# Minibinder substitutions against an SsgA family regulator

A lone tryptophan on a strand marked the binding site of the target, an SsgA family sporulation/cell division regulator from Streptomycetaceae. The site also included a loop tyrosine, several acidic residues and a leucine-rich helix. All structures and binding effects described here were computed, and none was measured.

Target sequence: MPVPLEVVGSDLTVLVPGFLWYDVGEPYAVHLDIYTGHSEPITWFFARDLLRTGLREPAGHGDVTIRTDSRERPGHVLITLTGEHSTALMRAQASDIEYFLRQTDDLVLPGTEHEHLDLDTVVGQLLGRPAP

Starting minibinder, 93 residues: MSELEKRLLRKLKRVSKALNKIYPDLKIKLSLIKTSYGMTLLVIRVRPKGKPPRQYFVPLPDSHIQEMVDIEDSDREFGEKFFTNFRKYYYGE

In silico complex, binder last:
């Protein structure tokens, strides 16, 4: 889903193309592709629940945080992306995020993500348990 | 966060430190988050050189949290086994 992003700077605001993606095979995750004019997009992965929570209250730790921008730009959210060498501040319309989440909820309802995974198999394989 | 989850998180911090000695270019971090509806997720974060971090989310019911806390392996042994199995599961290696 296309999501226009506003890169927030001290002197200048730049609009860049963003795309939100959801894969039912990774039902707890979303990813955001950001096109900055280079040949390849920059892709970020984070929890779907982080994106949902960030629409109402500040959410996240470390690499990705999301909060409302209700005072400066009502109807928008601020997304902070912390890379190896820099931190980027992005602004998106909350309605675009809400629409995207509604589309993902139609595919995988929140709280039912485990039904798209075999929980015991996933954890067992990561811990090295033999299959029954 | 429950006391059991706090114990696992402390172990995951030590395991992450051990893994970063083995794979210094991957910037590996193991951590926990809890969804708004109460599911604890293991977060596996990997940052290959020159790329943003890639995150994977594994649901952990309480029985699996207890199982991970009770593993007697050293942090390095656990980390190596876990990351090897992680690569097999997610990358087919």
């Amino acid at each position: 889903m296309p999501v226009p992003l506003e890169v927030v700077g001290s002197d200048l605001t730049v609009l860049v193309p963003g795309f939100l993606w959801y894969d039912v095979g990774e039902p707890y995750a979303v990813h955001l592709d950001i096109y900055t004019g280079h040949s390849e997009p920059i892709t970020w992965f984070f929890a779907r629940d982080l994106l949902r929570t960030g629409l109402r209250e500040p959410a996240g730790h470390g690499d990705v945080t999301i909060r409302t921008d209700s005072r400066e730009r009502p109807g928008h959210v601020l997304i902070t992306l912390t890379g190896e060498h820099s931190t980027a501040l992005m602004r998106a319309q909350a309605s675009d995020i809400e629409y995207f989440l509604r589309q993902t909820d139609d595919l995988v309802l929140p709280g039912t993500e485990h039904e798209h995974l075999d929980l015991d198999t996933v954890v067992g394989q990561l811990l090295g348990r033999p299959a029954p | 966060m429950s006391e059991l989850e706090k114990r696992l998180l402390r172990k995951l911090k030590r395991v992450s430190k051990a893994l970063n000695k083995i794979y210094p270019d991957l910037k590996i971090k193991l951590s926990l988050i809890k969804t708004s509806y109460g599911m604890t997720l293991l977060v596996i974060r990997v940052r290959p050189k020159g790329k943003p971090p890639r995150q994977y989310f594994v649901p952990l019911p309480d029985s699996h949290i207890q199982e991970m806390v009770d593993i007697e392996d050293s942090d390095r042994e656990f980390g190596e086994k876990f990351f090897t199995n992680f690569r097999k599961y997610y990358y087919g290696e």

Each round made substitutions in the reference, the best binder so far, and compared the variant with it. Substituted residues belong to the binder, and their contact partners to the target.

## Round 1: L41A

L41, on the binder's second strand, lay against target Y28. Alanine reduced predicted binding sharply, and the variant could not be placed on the target with confidence. The leucine's bulk probably supported the tyrosine ring, the binder's own fold, or both.

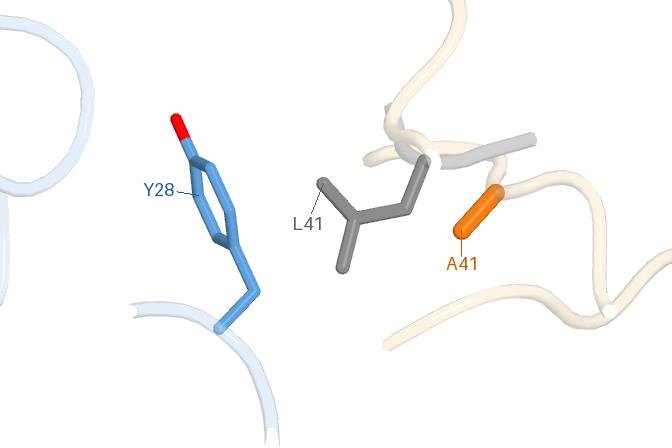
L41A near target Y28, with the old side chain gray, the new one orange and target residues blue. The close-ups each come from a single predicted structure, whose polar contacts are dashed; the description keeps to bonds found in a majority of the models.

## Round 2: I33P+Q55H

I33 on the first strand grazed target A47, while Q55 on the third hydrogen-bonded to the backbone of F45. Predicted binding was essentially unchanged. P33 had no stable partner, and H55 kept the F45 bond and added packing and a hydrogen bond with D63. Gains and losses may have cancelled, and the starting design remained the reference.

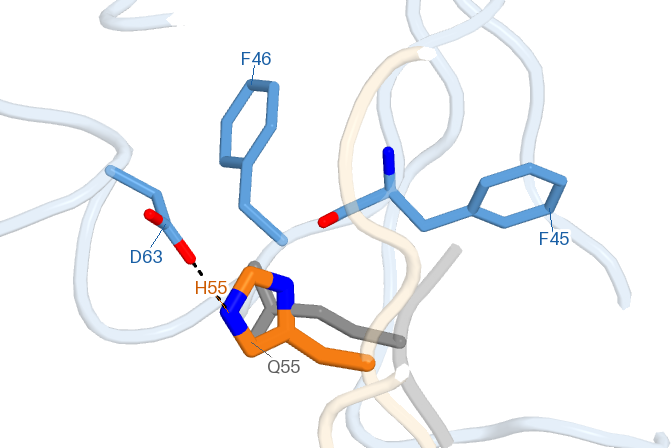
Q55H with target F45, F46 and D63.

## Round 3: P61R

The binder's loop residue P61 rested on target L119. With arginine there, predicted affinity increased, and the variant became the reference. R61 still touched L119 and formed a salt bridge with D120. Its long chain and charged tip probably suited this pairing of a leucine with an acid.

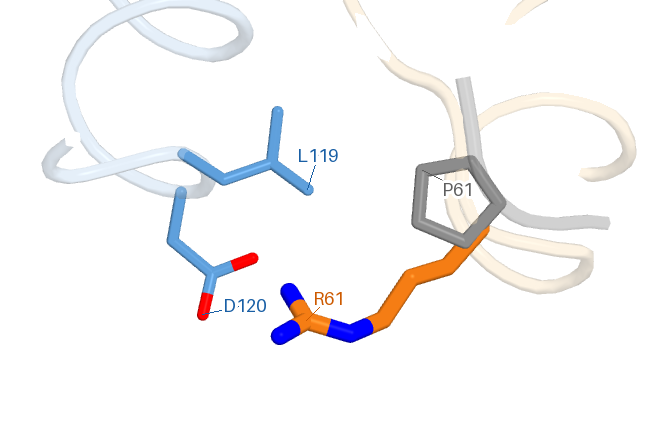
P61R beside target L119 and D120.

## Round 4: P52N

P52, in the loop before the binder's third strand, packed against target I42 and W44. The modelled interaction got weaker with asparagine. N52 reached only W44, suggesting that a polar amide covered this hydrophobic patch less well than the proline ring.

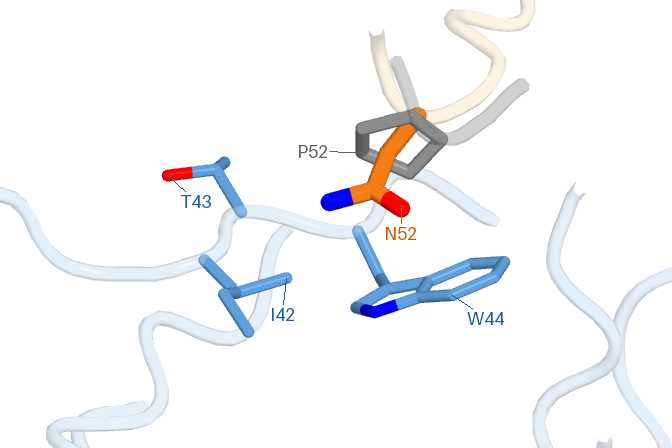
P52N with target I42, T43 and W44.

## Round 5: P53G

The neighbouring P53 contacted target W44 and D63. Its replacement by glycine had a negative predicted effect. G53 only brushed T43 and F45, and binder P52 lost both I42 and W44. Removing the ring likely loosened the loop that held both prolines against the tryptophan.

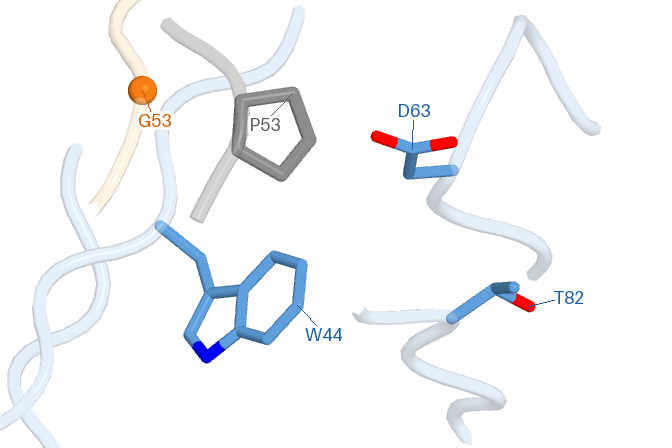
P53G with target W44, D63 and T82.

## Round 6: S36Y+P59F

Loop residue S36 hydrogen-bonded to target D49 through both backbone and side chain, and P59 on the third strand touched Y28, L117 and L119. The variant was inferior by the score. F59 extended the packing to E113 and H114, but Y36 made no lasting contact. Losing the D49 bonds may have outweighed the added surface, though neither substitution was tested alone.

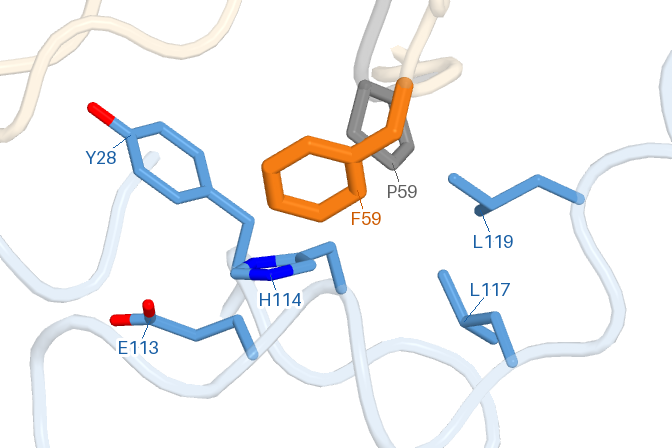
P59F among target Y28, E113, H114, L117 and L119.

## Round 7: P52I+N85S

P52 covered target I42 and W44, while N85 on the binder's third helix touched L126 and hydrogen-bonded to its backbone. Predicted affinity decreased. I52 kept both partners, and S85 still touched L126 but bonded to the backbone of Q125 instead. Lost proline rigidity or the shifted bond could have been responsible.

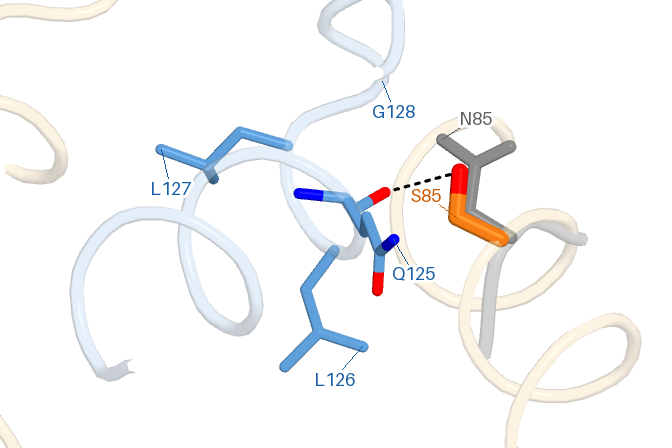
N85S beside target Q125, L126, L127 and G128.

## Round 8: L60A

L60, in a binder loop, made only marginal contact with target V123. Shortening it to alanine reduced predicted binding. A60 had no consistent partner, and salt bridges from binder R54 to target E26 and from binder R61 to target D120 disappeared. The larger side chain may have helped position the surrounding segment.

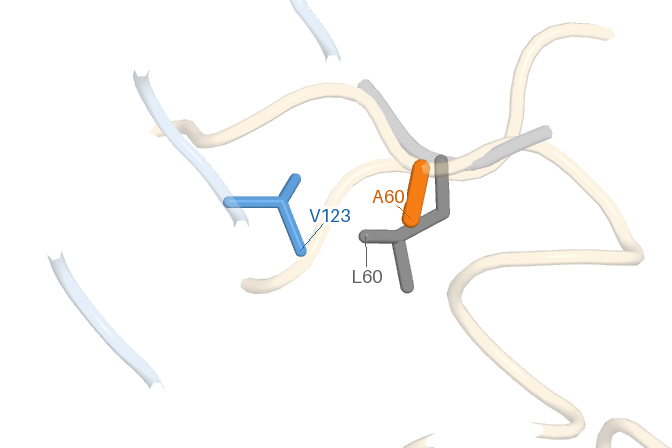
L60A near target V123.

## Round 9: V58F

V58 on the third strand packed against target L126. Phenylalanine left predicted affinity about where it was, and valine was retained. F58 reached V122 as well as L126, but binder Y89 lost V122 as binder Y90 gained it. The ring seemed mainly to redistribute the packing.

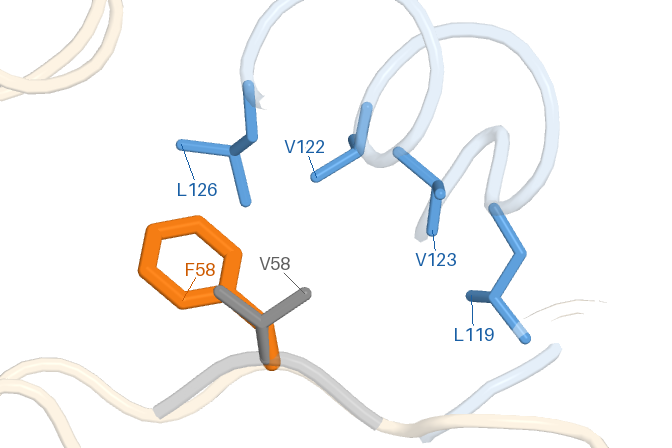
V58F with target L119, V122, V123 and L126.

## Round 10: K49R+P59G

Loop residue K49 lightly touched target E84, and P59 sat against Y28, L117 and L119. Together the substitutions were superior by the score, and both entered the reference. R49 had no steady partner, G59 only skimmed Y28, L119 and V123, and the salt bridges to E26 and D120 were lost. Binder Q55 gained a hydrogen bond to the target's F45 backbone, so the strand may have settled differently. The contacts did not clearly explain the gain, and neither substitution could be credited alone.

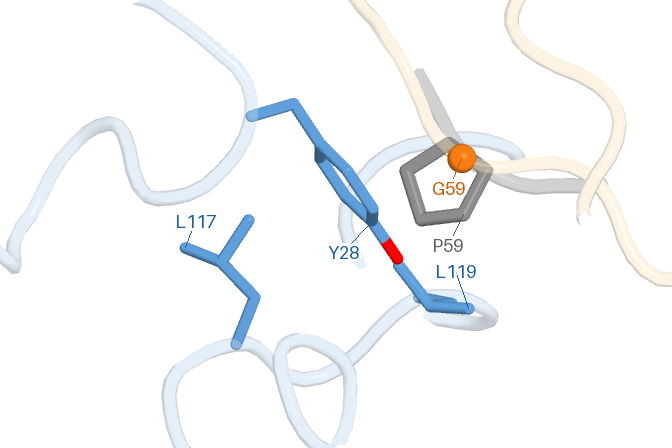
P59G with target Y28, L117 and L119.

## Round 11: T35N

T35 on the first strand leaned on target D49. Asparagine made the modelled interaction stronger and was carried forward. N35 itself barely reached Y28 and D49. Elsewhere, binder Q55 formed a backbone-to-backbone hydrogen bond with target F45, binder Y56 packed on F45, and binder M39 met H114, although binder Y37 lost E113. The benefit was probably indirect, through better pairing of the binder and target strands.

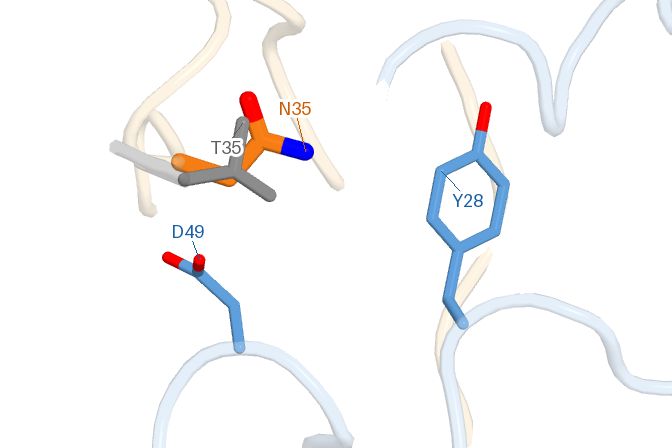
T35N between target Y28 and D49.

## Round 12: S36N+M39I

S36 held its hydrogen bonds to target D49, and M39 on the second strand packed against Y28 and H114. The predicted effect was negative. N36 bonded to T53 instead, I39 hardly touched either of methionine's partners, and the backbone pairing with F45 was lost. Serine's fit to D49 and methionine's reach may both have mattered, but the round did not separate them.

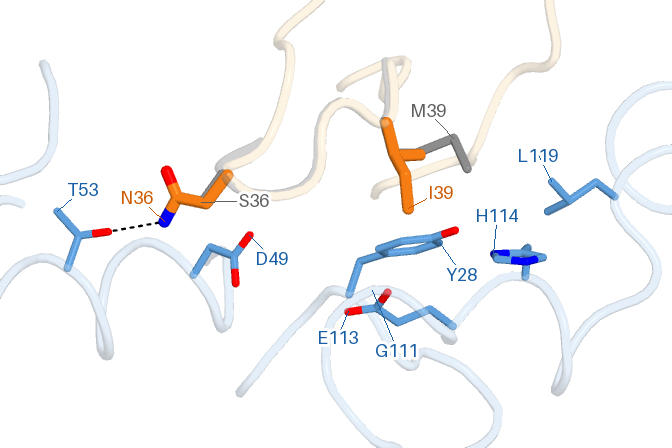
S36N+M39I with target Y28, D49, T53, G111, E113, H114 and L119.

## Round 13: F86D

F86 on the third helix had only slight contact with target L126. Predicted affinity decreased steeply with aspartate, and no reliable binding arrangement emerged. The phenylalanine may have served the binder's hydrophobic core, where a charge would be costly to bury.

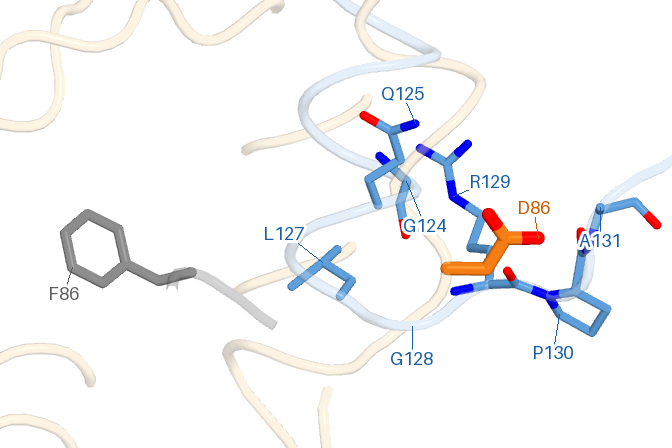
F86D laid onto the earlier design's pose, with target G124, Q125 and L127 through A131.

## Round 14: G59H+Y89R

G59 lay loosely by target Y28, L119 and V123, while Y89 on the third helix covered V122 and Q125. The pair made no clear difference to predicted binding and was not kept. H59 hydrogen-bonded to Y28 and packed on Y28, H114 and L119, while R89 bonded to Q125 but gave up V122. The new contacts may have offset the lost hydrophobic cover.

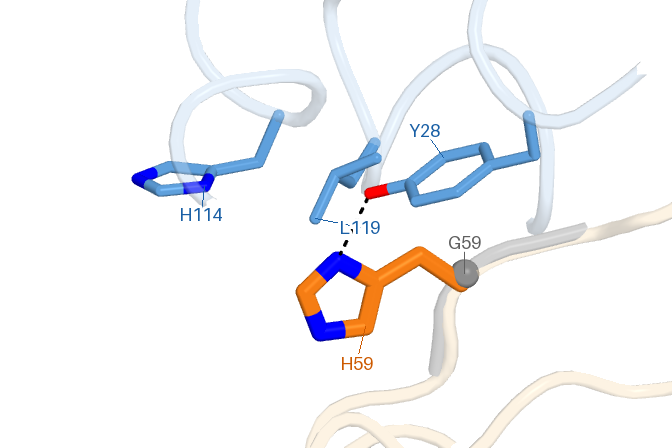
G59H with target Y28, H114 and L119.

## Round 15: F78V

F78 on the third helix packed against target L127. The valine variant was far inferior by the score. V78 made no sustained contact, binder I71 also lost L127, and the pairing with target F45 disappeared. Valine was likely too short to maintain the hydrophobic cluster around L127.

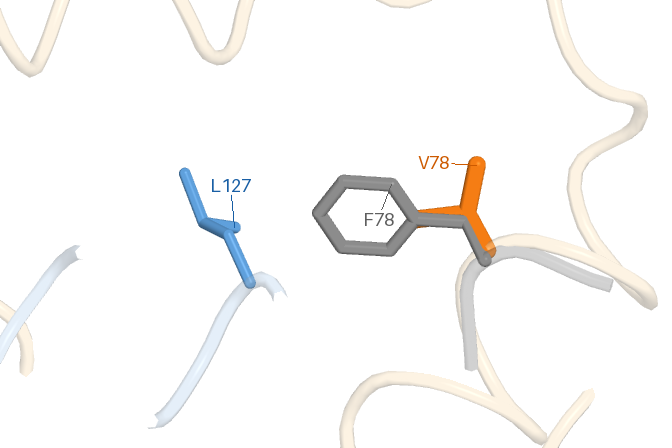
F78V near target L127.

## Round 16: N85W

N85 touched target L126 and hydrogen-bonded to its backbone, near the end of the target helix. With tryptophan, the modelled interaction got much weaker. W85 packed on Q125 and L126 without that bond, and the backbone pairing with F45 was lost. The small amide had probably capped the helix in a way the bulky ring could not.

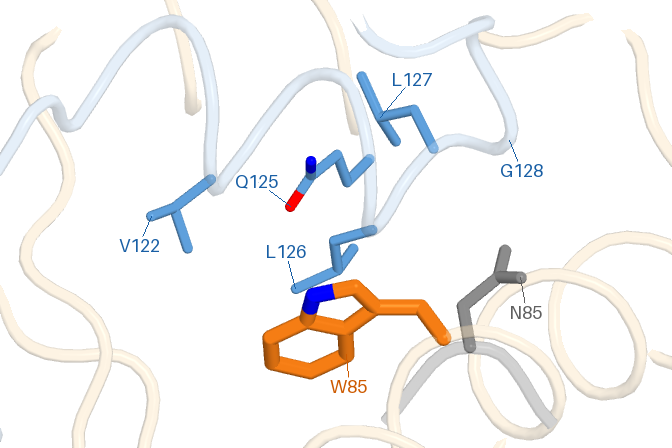
N85W with target V122, Q125, L126, L127 and G128.

## Round 17: N85L

N85, with its bond to the target's L126 backbone, was next replaced by leucine. Predicted binding was greatly reduced. L85 also packed on Q125 and L126 without a hydrogen bond, and the F45 pairing was again lost. Because leucine is close to asparagine in size, this pointed to the missing polar group more than to bulk. Binder R61 regained its D120 salt bridge in both this variant and N85W, without rescuing either.

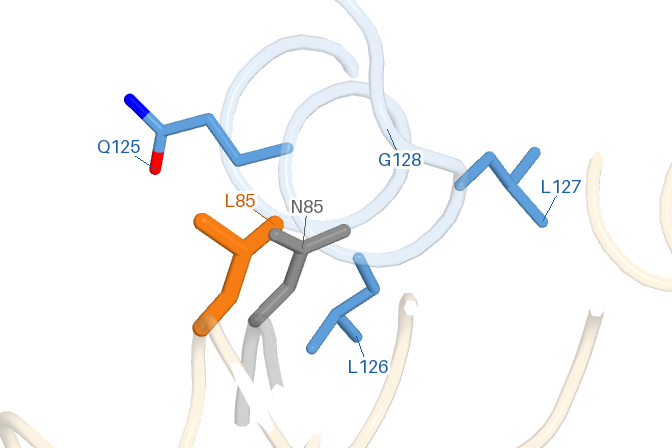
N85L with target Q125, L126, L127 and G128.

## Round 18: L60T

L60 still only grazed target V123. Threonine had a roughly neutral predicted effect, and the reference stood. T60 brushed L119 instead. Its branched side chain may have supplied support that alanine lacked, although the two were tested in different references.

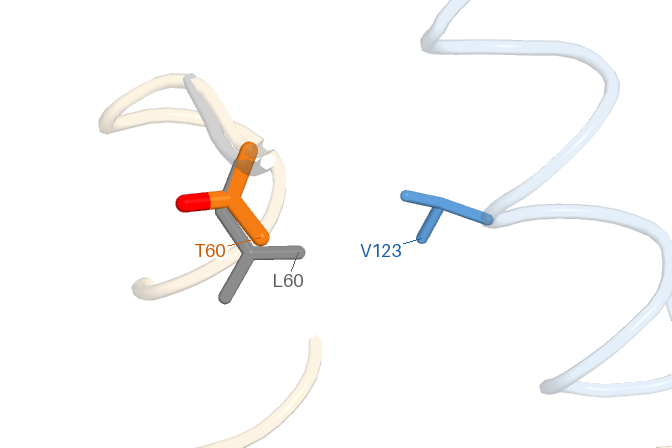
L60T near target V123.

## The best design

The best design came from round 11 and carried T35N+K49R+P59G+P61R. It was far superior to the start by the score, and its interface was predicted with confidence.

Final sequence: MSELEKRLLRKLKRVSKALNKIYPDLKIKLSLIKNSYGMTLLVIRVRPRGKPPRQYFVGLRDSHIQEMVDIEDSDREFGEKFFTNFRKYYYGE

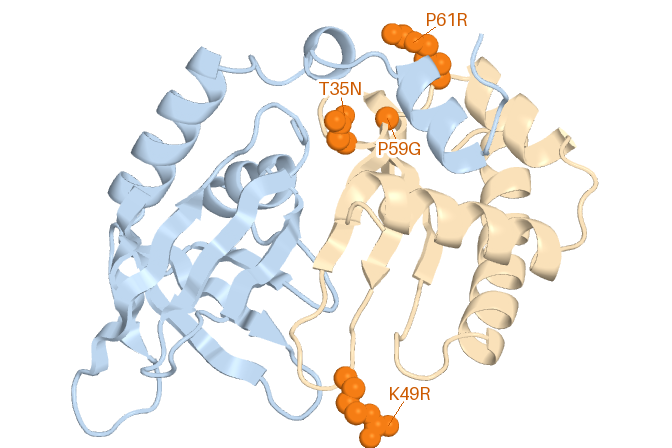
The final complex, with the target pale blue, the binder pale orange and side chains that differ from the start as orange spheres.

## What the target wants from a binder

At the target helix, the predictions favored large hydrophobic side chains, notably binder F78 against L127, with F86 probably supporting the fold. Binder position 85 did best with asparagine bonding to the target's L126 backbone. Arginine at 61 was favored beside target L119 and D120, although its salt bridge was absent from the final model.

Along the target strand, the predictions favored binder P52 and P53 against W44, and backbone pairing between binder Q55 and target F45, which appeared with T35N. Target Y28 was covered by binder L41, M39 and F57, of which only L41 was tested alone. Serine at binder position 36 appeared to suit target D49, on evidence from paired substitutions.

The predictions argued against shrinking binder L41 or F78, cutting L60 to alanine, placing an acid at 86, replacing either loop proline, or putting a hydrophobic residue at 85. Extra contacts from larger residues at 58 or 59 brought no predicted gain in the variants tried.